Designing a nanobody against a PadR family regulator

The target is a PadR family transcriptional regulator from Alteromonadaceae.

Target sequence: MISKELNAAISNMLVLAVLRKGPSYGYDIQRRIKMQSDGILDWTEGMLYPVLHRLEKNGFVEARWGEAETGRKRKYYHLLPAGEQHLGEAIDAWYTVSDVLINLTEGE

Starting nanobody, numbered sequentially along its chain: QVQLVESGGGLVQAEGSLRLSCLVSGDTSNVLFIGWYRQAPGKQREFVARIITLDYASYADSVRGRFTISKDNSKKTLYLQMGSLQPEDTAVYYCRLRSSRSYWGQGTQVTVSS

The predicted pose of the binder on its target:
Amino acid sequence: MISKELNAAISNMLVLAVLRKGPSYGYDIQRRIKMQSDGILDWTEGMLYPVLHRLEKNGFVEARWGEAETGRKRKYYHLLPAGEQHLGEAIDAWYTVSDVLINLTEGE
Amino acid sequence: QVQLVESGGGLVQAEGSLRLSCLVSGDTSNVLFIGWYRQAPGKQREFVARIITLDYASYADSVRGRFTISKDNSKKTLYLQMGSLQPEDTAVYYCRLRSSRSYWGQGTQVTVSS
């Protein structure tokens, strides 16, 4: 189980990573994160939508109304150039921490 | 098992340019990043530049704007284009690949004369 603190720290980059593969809507974003984590990251709507709101407010994504395959109107989120840049910075920082942690725990 | 072989080092005048190459062979699955580090005499090895997933590149402040990291996946080669070289850039430059383990090349000497 991933702590609330760790979930909060990784939430922006995970959502942005989903959107880098193509525009998506809330339920589908939840589903893709759950699938990629083999169910370990099972986010609720209550967790996801504040993340999406923050990303939109910061100019990293934008929402557009579109139609899902079922014909229903859904709010699709699109990755913006600033969001792609932020994702790269976030992953780079994460790998800096990961590198340090691996070195310390592997004896290097 | 991964092997890294650097080349392209040498002696160059201040304000000159060099391009370093790092040939990568072996199993490159699950790579977090690949990049360049350097070690000047009597100093600790320091980060220079790296590329992560999404081809995002990052640089140490001391080289930003002067050095450019790039890769050619078809040739399995990482490059470091070094411009506006200064004597302070004199060091052994190492290619490093981070997966679950850290792999290092043997290094290539860069010497910048004033």
């Amino acid at each position: 189980m991933i702590s609330k603190e760790l979930n909060a720290a990784i939430s922006n980059m995970l959502v942005l990573a989903v959107l880098r593969k193509g525009p998506s809507y809330g339920y589908d974003i939840q589903r893709r994160i759950k699938m990629q984590s083999d169910g370990i990251l099972d986010w609720t709507e209550g967790m996801l939508y504040p993340v999406l709101h923050r990303l939109e407010k910061n100019g990293f994504v934008e929402a557009r109304w579109g139609e899902a395959e079922t014909g229903r109107k859904r709010k699709y989120y699109h990755l913006l150039p600033a969001g792609e840049q932020h994702l790269g910075e976030a992953i780079d920082a994460w790998y800096t921490v990961s590198d340090v942690l691996i070195n310390l725990t592997e004896g290097e | 098992q991964v092997q890294l072989v650097e080349s392209g080092g040498g002696l160059v005048q201040a304000e000159g340019s060099l391009r370093l190459s790092c040939l990568v062979s072996g199993d490159t699955s699950n790579v977090l990043f690949i990049g360049w580090y350097r070690q000047a005499p009597g100093k600790q090895r320091e980060f220079v530049a790296r590329i992560i997933t999404l081809d995002y590149a990052s640089y140490a402040d001391s080289v930003r704007g002067r050095f450019t990291i790039s890769k050619d996946n078809s040739k399995k080669t990482l490059y470091l284009q070094m411009g506006s070289l200064q004597p302070e850039d004199t060091a052994v430059y190492y290619c490093r690949l981070r997966s679950s383990r850290s792999y290092w090349g043997q290094g290539t000497q860069v010497t910048v004369s004033s």

All structures here, and all verdicts on whether a change helps, harms or preserves binding, are computed rather than measured.

1. What happens to the nanobody with L32→G/R50→L/L54→N? Its L32 rests on target Y95, and L54 on target R20, L87 and I91. Its R50 forms a salt bridge with target D92 and hydrogen bonds to that residue's backbone and to T96. The modelled interface deteriorates sharply, and no reliable pose emerges. Losing both polar bonds and hydrophobic surface is the likely cause, though no single replacement can be blamed. The starting design remains the current lead.

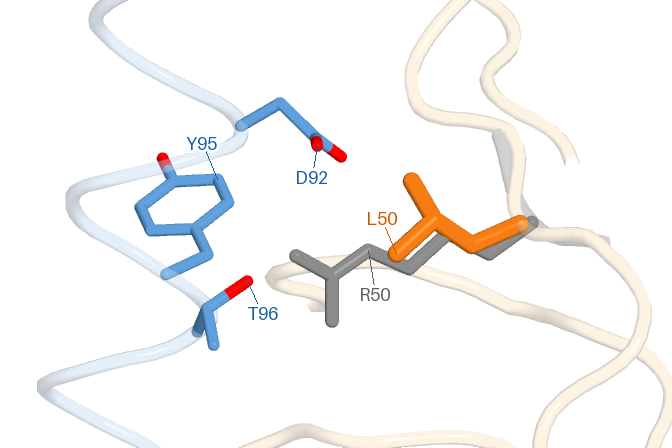
R50→L is laid onto the earlier pose near target D92, Y95 and T96, with the old side chain gray, the new one orange and target residues blue. Throughout, dashed lines are the polar contacts of just the one model drawn; the text follows the consensus of the predictions, so the two can differ.

2. How does I52→N fare, given that the binder's I52, in CDR2, lies against target I91, D92 and Y95? It is computed to be unfavorable and is dropped. The variant cannot be placed with confidence, but a polar amide is probably a poor partner for the nonpolar surfaces of I91 and Y95.

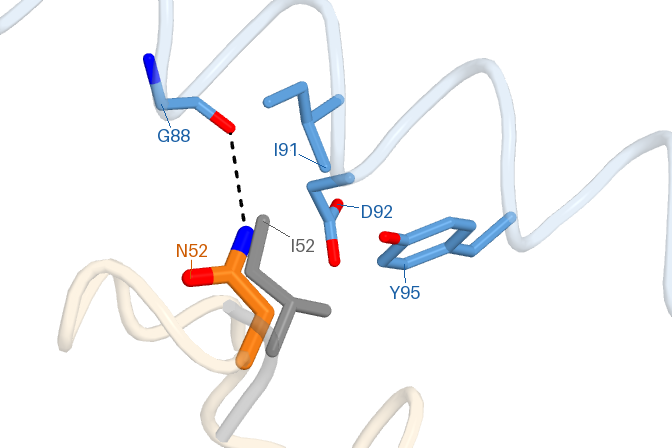
I52→N is shown with target G88, I91, D92 and Y95.

3. What about L32→W/L54→F/Y56→F? Binder L32 touches target Y95, L54 touches R20, L87 and I91, and Y56 lies over G88, E89 and D92. The modelled interface improves, and this becomes the current lead. W32 reaches target S98 and I102 as well as Y95, F54 keeps the leucine's partners, and F56 covers Q85, G88 and E89, while binder F33 leaves target D99. These rings may fit the helical surface better, but the round does not separate their contributions.

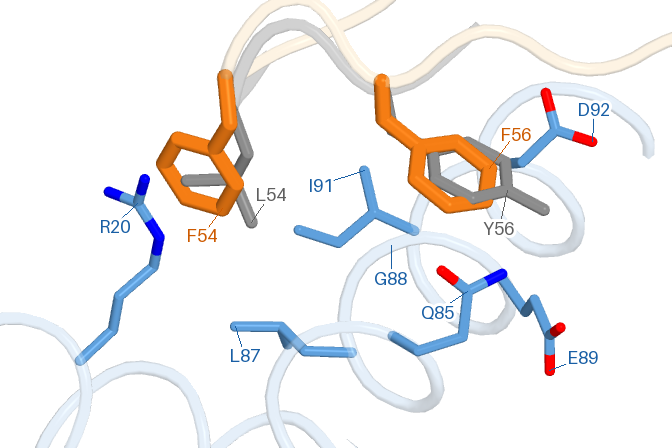
Y56→F and L54→F appear among target R20, L87, G88, E89 and I91.

4. Where does W32→D/I52→D/R98→N take us? Binder W32 contacts target Y95, S98 and I102, and I52 contacts I91, D92 and Y95. In CDR3, R98 forms salt bridges with target D99 and E108 and a hydrogen bond with N103. The combination is expected to reduce affinity greatly and is discarded. No dependable pose results, plausibly because it adds negative charge and removes positive charge opposite an already acidic surface.

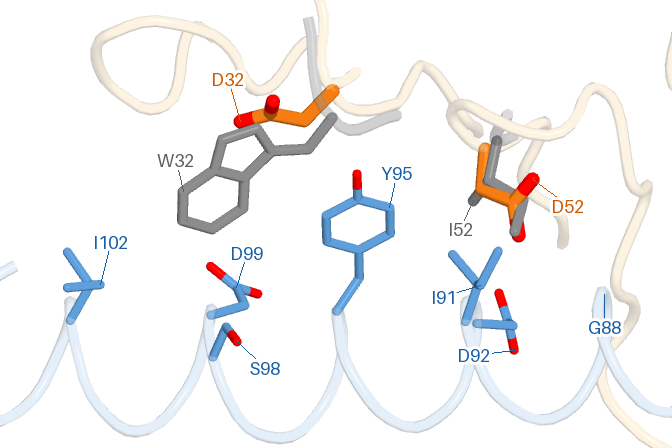
I52→D and W32→D are laid onto the earlier pose beside target I91, D92, Y95, D99 and I102.

5. Does I52→L matter, when it swaps the binder's isoleucine for an isomer against target I91, D92 and Y95? It is computed to be favorable and joins the current lead. L52 keeps the same partners, but its neighbors adjust: F33 regains target D99, F54 reaches K21, and F56 trades Q85 and E89 for E84. Moving the side chain's branch away from the backbone may let the loop settle more snugly.

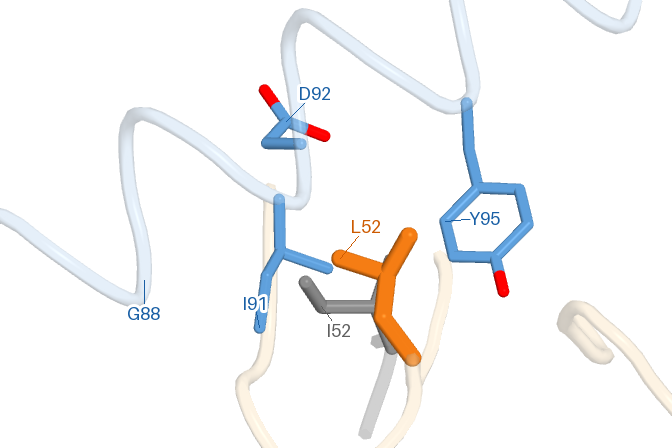
I52→L is shown against target G88, I91, D92 and Y95.

6. What comes of S100→L, at a CDR3 serine that only grazes target I102? The modelled interface is essentially unchanged, so the current lead keeps serine. Leucine also just brushes I102, which suggests that this position lies too far out for the extra hydrophobic surface to be buried.

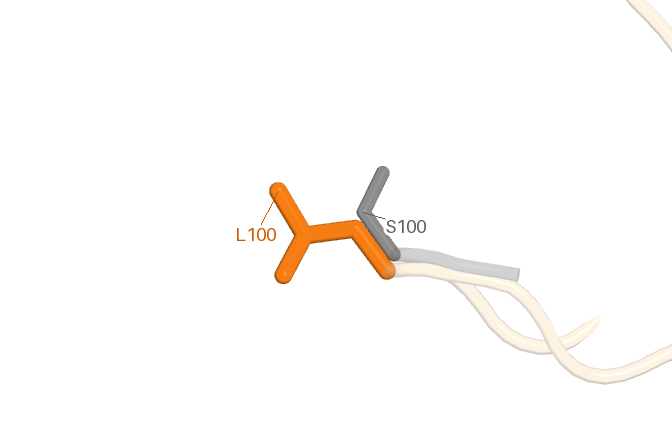
S100→L is shown with no target residue near enough to draw.

7. How does W32→H play out, where the binder's tryptophan spans target Y95, S98 and I102? The modelled interface deteriorates, and tryptophan stays. Histidine touches only Y95. Elsewhere, binder F33, L52 and F54 lose target D99, D92 and K21 respectively, though F54 gains G88 and F56 gains E89. The more polar ring is probably less suited to lying against Y95 than a hydrophobic side chain is.

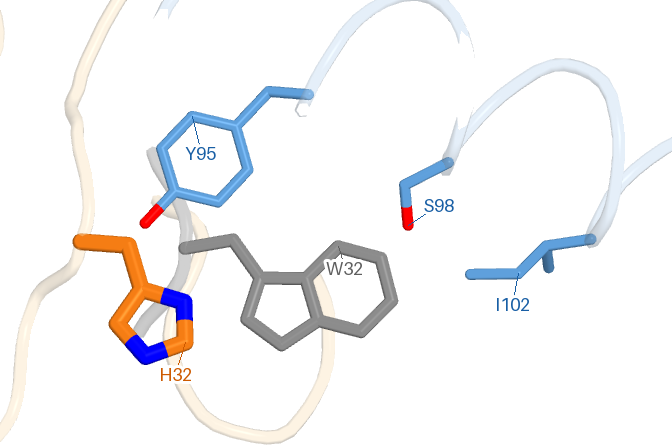
W32→H appears beside target Y95, S98 and I102.

8. What would you expect of T53→P, at a CDR2 threonine that leans on target I91? This replacement is expected to enhance affinity and is carried forward. Proline keeps I91 and adds target Y95. Its ring offers a compact nonpolar surface and restricts the backbone, which may hold the loop in a shape that suits the helix.

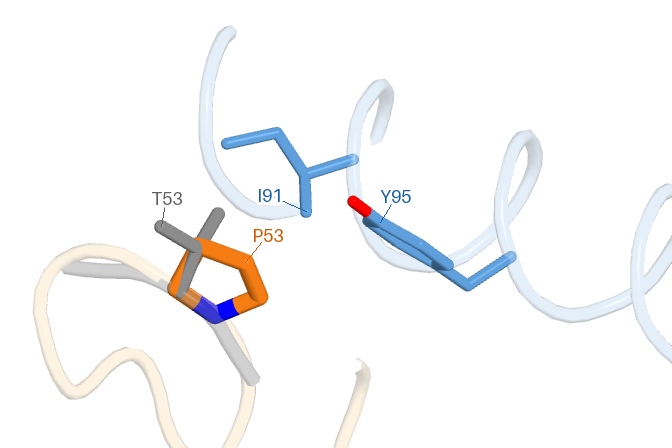
T53→P is shown with target I91 and Y95.

9. What follows from R50→T/S58→Y/R98→M? Binder R50 bonds to target D92 and T96, and S58 hydrogen bonds to D92. Binder R98 pairs with target D99, rests on I102 and hydrogen bonds to N103. The set is computed to be strongly unfavorable, and the current lead stands. There is no trustworthy pose to inspect. Removing the arginines from opposite the aspartates is a likely cost, and tyrosine may crowd D92, but these effects cannot be told apart.

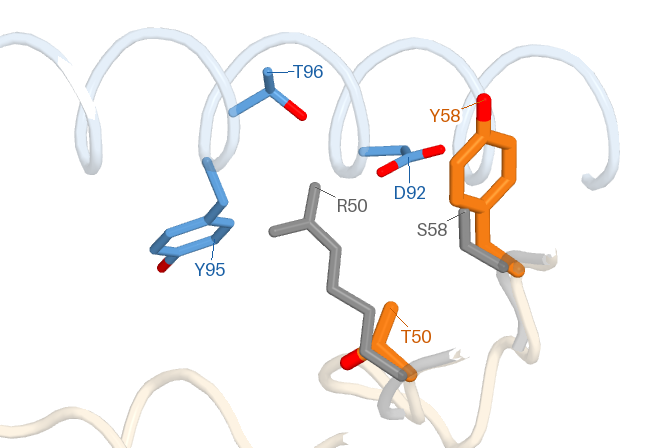
S58→Y and R50→T are laid onto the earlier pose near target D92, Y95 and T96.

10. How does CDR2 respond to L52→N/D55→G/F56→Y? Its L52 meets target I91, D92 and Y95, D55 has no lasting contact, and F56 covers target E84, L87, G88 and I91. The modelled interface deteriorates severely, with no convincing placement, and none of the replacements is kept. Asparagine at 52 is a suspect after round 2, though a more flexible backbone at 55 or the added hydroxyl at 56 could contribute.

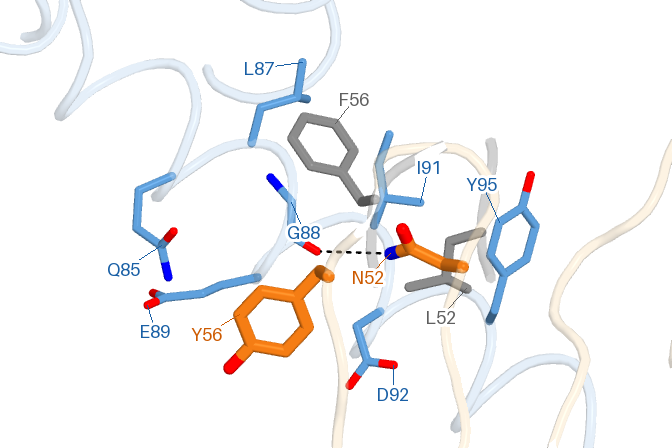
F56→Y and L52→N appear among target L87, G88, I91, D92 and Y95.

11. And what of F56→G alone, at the binder ring lying across target E84, L87, G88 and I91? It is expected to reduce affinity steeply, so phenylalanine remains. The variant's pose is uncertain. Because target G88 has no side chain, it probably leaves a shallow hollow on the helix that a flat ring can fill and another glycine cannot.

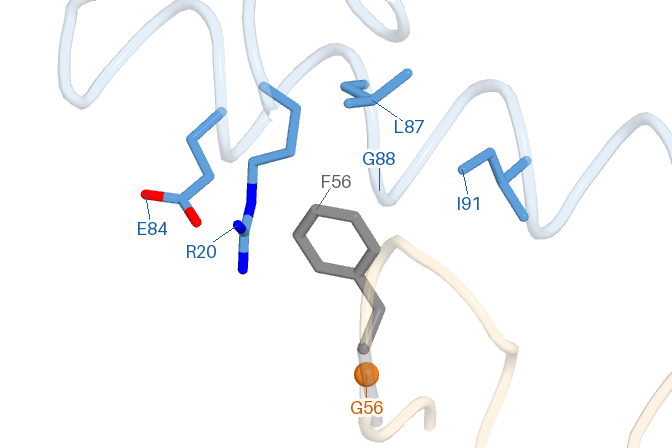
F56→G is laid onto the earlier pose beside target R20, E84, L87, G88 and I91.

12. What does F33→Y/R96→A/S102→G do? Binder F33 touches target Y95 and D99, R96 forms a salt bridge with D99, and S102 has no regular partner. Predicted affinity stays about level, and the current lead is retained. Y33 adds a hydrogen bond to D99, while A96 and G102 make no stable contact. Binder R98 loses its bridge to D99 as R50 gains one, and W32 and L52 lose target I102 and Y95 respectively. Gains and losses may roughly cancel.

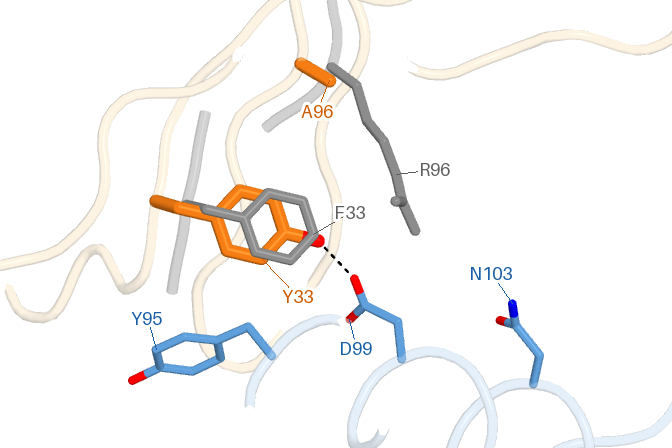
F33→Y and R96→A are shown with target Y95, D99 and N103.

13. Which way does P53→I go, with the binder's proline seated on target I91 and Y95? It is computed to be unfavorable, and proline stays. Isoleucine touches the same residues, so the contacts do not explain the result. Proline's advantage may lie in its shape or its restraint of the backbone, more than in hydrophobicity alone.

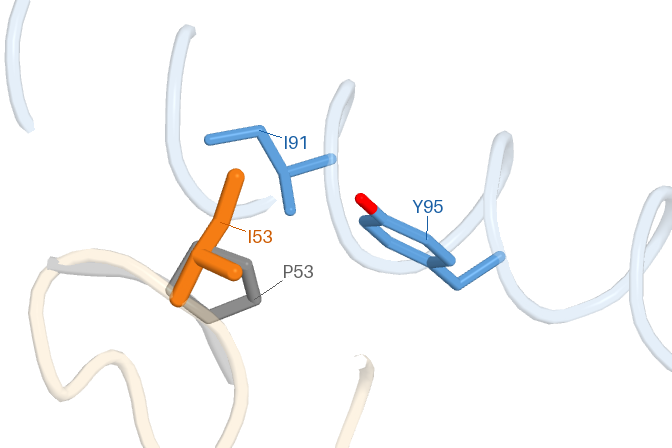
P53→I appears against target I91 and Y95.

14. What is the effect of R98→D, where the binder's arginine pairs with target D99, lies on I102 and hydrogen bonds to N103? The modelled interface deteriorates greatly, and the replacement is rejected. The pose shifts, with D98 now touching and hydrogen bonding to target Y95. Binder W32 moves from Y95 and I102 to target A17 and R20, the backbone of binder V31 bonds to R20, and F33 loses target D99. Repulsion from D99 plausibly drives this move, and the new contacts do not appear to compensate.

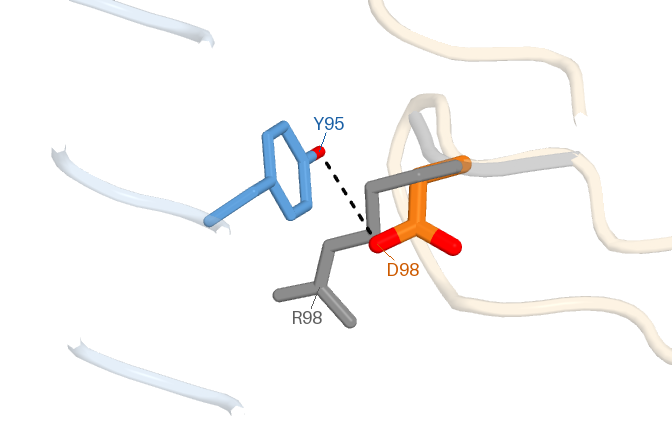
R98→D is shown near target Y95, with the old binder laid onto the new pose.

15. How does F33→Y fare by itself, at the CDR1 ring touching target Y95 and D99? It is computed to be about neutral and is not adopted. Tyrosine keeps those contacts and hydrogen bonds to D99, which also gains a salt bridge from binder R50. The new bonds may only repay the cost of taking polar groups out of water. Comparison with round 12 suggests that binder R96 is dispensable, at least alongside Y33 and G102.

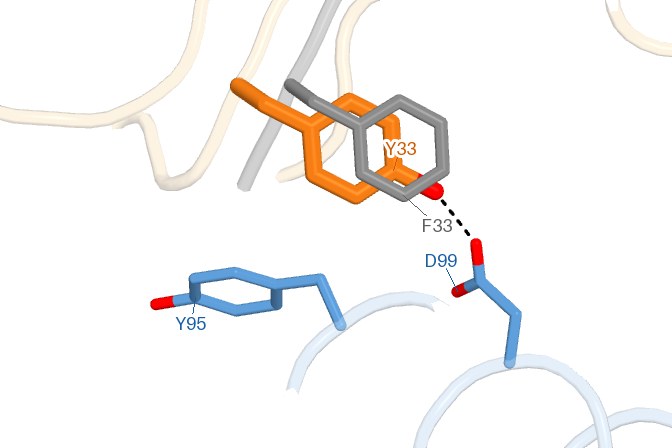
F33→Y appears beside target Y95 and D99.

16. What about R98→H, at the binder arginine that engages target D99, I102 and N103? It is expected to reduce affinity, so arginine stays. Histidine retains only I102. Binder Y37 and R50 pick up target D99, and R96 picks up N103, but W32 loses I102, F33 loses D99, and R50 loses its bond to the D92 backbone. Shorter and mostly uncharged, histidine probably cannot supply the reach and charge this site favors.

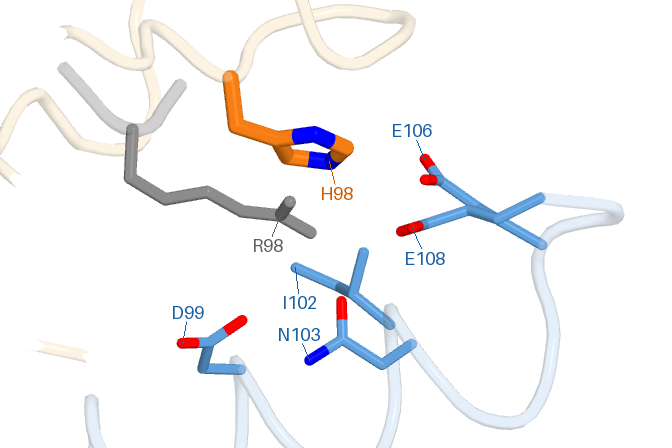
R98→H is shown with target D99, I102, N103, E106 and E108.

17. What happens with W32→L, when the binder's tryptophan now rests on target Y95 and I102? The modelled interface holds roughly steady, and the current lead keeps tryptophan. Leucine touches only Y95, while binder R98 gains a salt bridge with target E106. Since histidine makes the same contact yet fares worse than tryptophan, hydrophobic character seems to matter more here than size. This also hints that the gain in round 3 owes more to the CDR2 replacements.

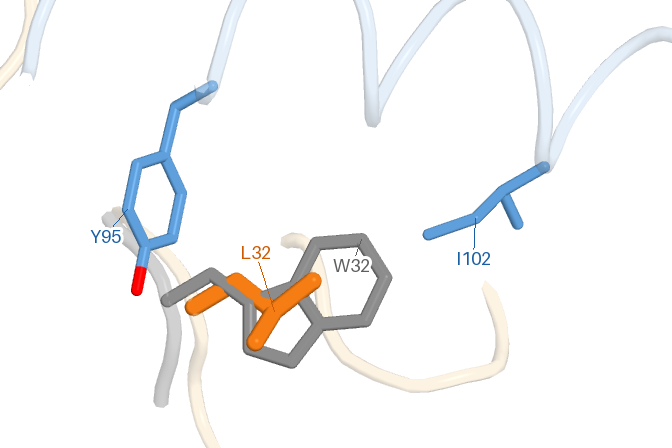
W32→L appears next to target Y95 and I102.

The best design overall carries L32→W/I52→L/T53→P/L54→F/Y56→F. It is computed to be far more favorable than the start, and its interface is predicted with confidence.

Final sequence: QVQLVESGGGLVQAEGSLRLSCLVSGDTSNVWFIGWYRQAPGKQREFVARILPFDFASYADSVRGRFTISKDNSKKTLYLQMGSLQPEDTAVYYCRLRSSRSYWGQGTQVTVSS

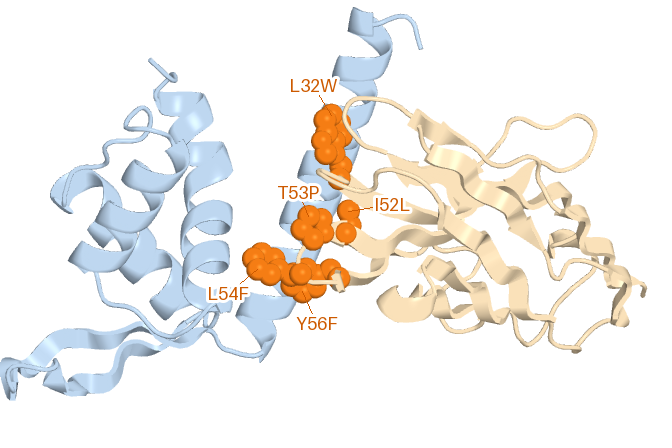
The whole final complex shows the target in pale blue and the binder in pale orange, with side chains that differ from the start as orange spheres.

What, then, does this target want from a binder? The predictions favor a hydrophobic CDR2 lying along the target's helical surface at L87, G88, I91 and Y95. That means leucine at binder position 52, proline at 53 and a ring at 56, with phenylalanine at 54 fitting well although never tested alone. In CDR1, tryptophan or leucine serves at 32, and phenylalanine or tyrosine at 33.

They also favor positive charge facing the target's aspartates. The clearest case is binder R98 opposite target D99. Binder R50 and S58 bond to target D92 and look worth keeping, though they are only ever replaced in combinations.

The predictions argue against polar replacements such as histidine at binder position 32 or asparagine at 52, isoleucine in place of P53, removal of the ring at 56, and acidic side chains opposite the target's acidic patch. A leucine on the rim at 100, or an extra hydrogen bond from 33, brings no clear predicted gain.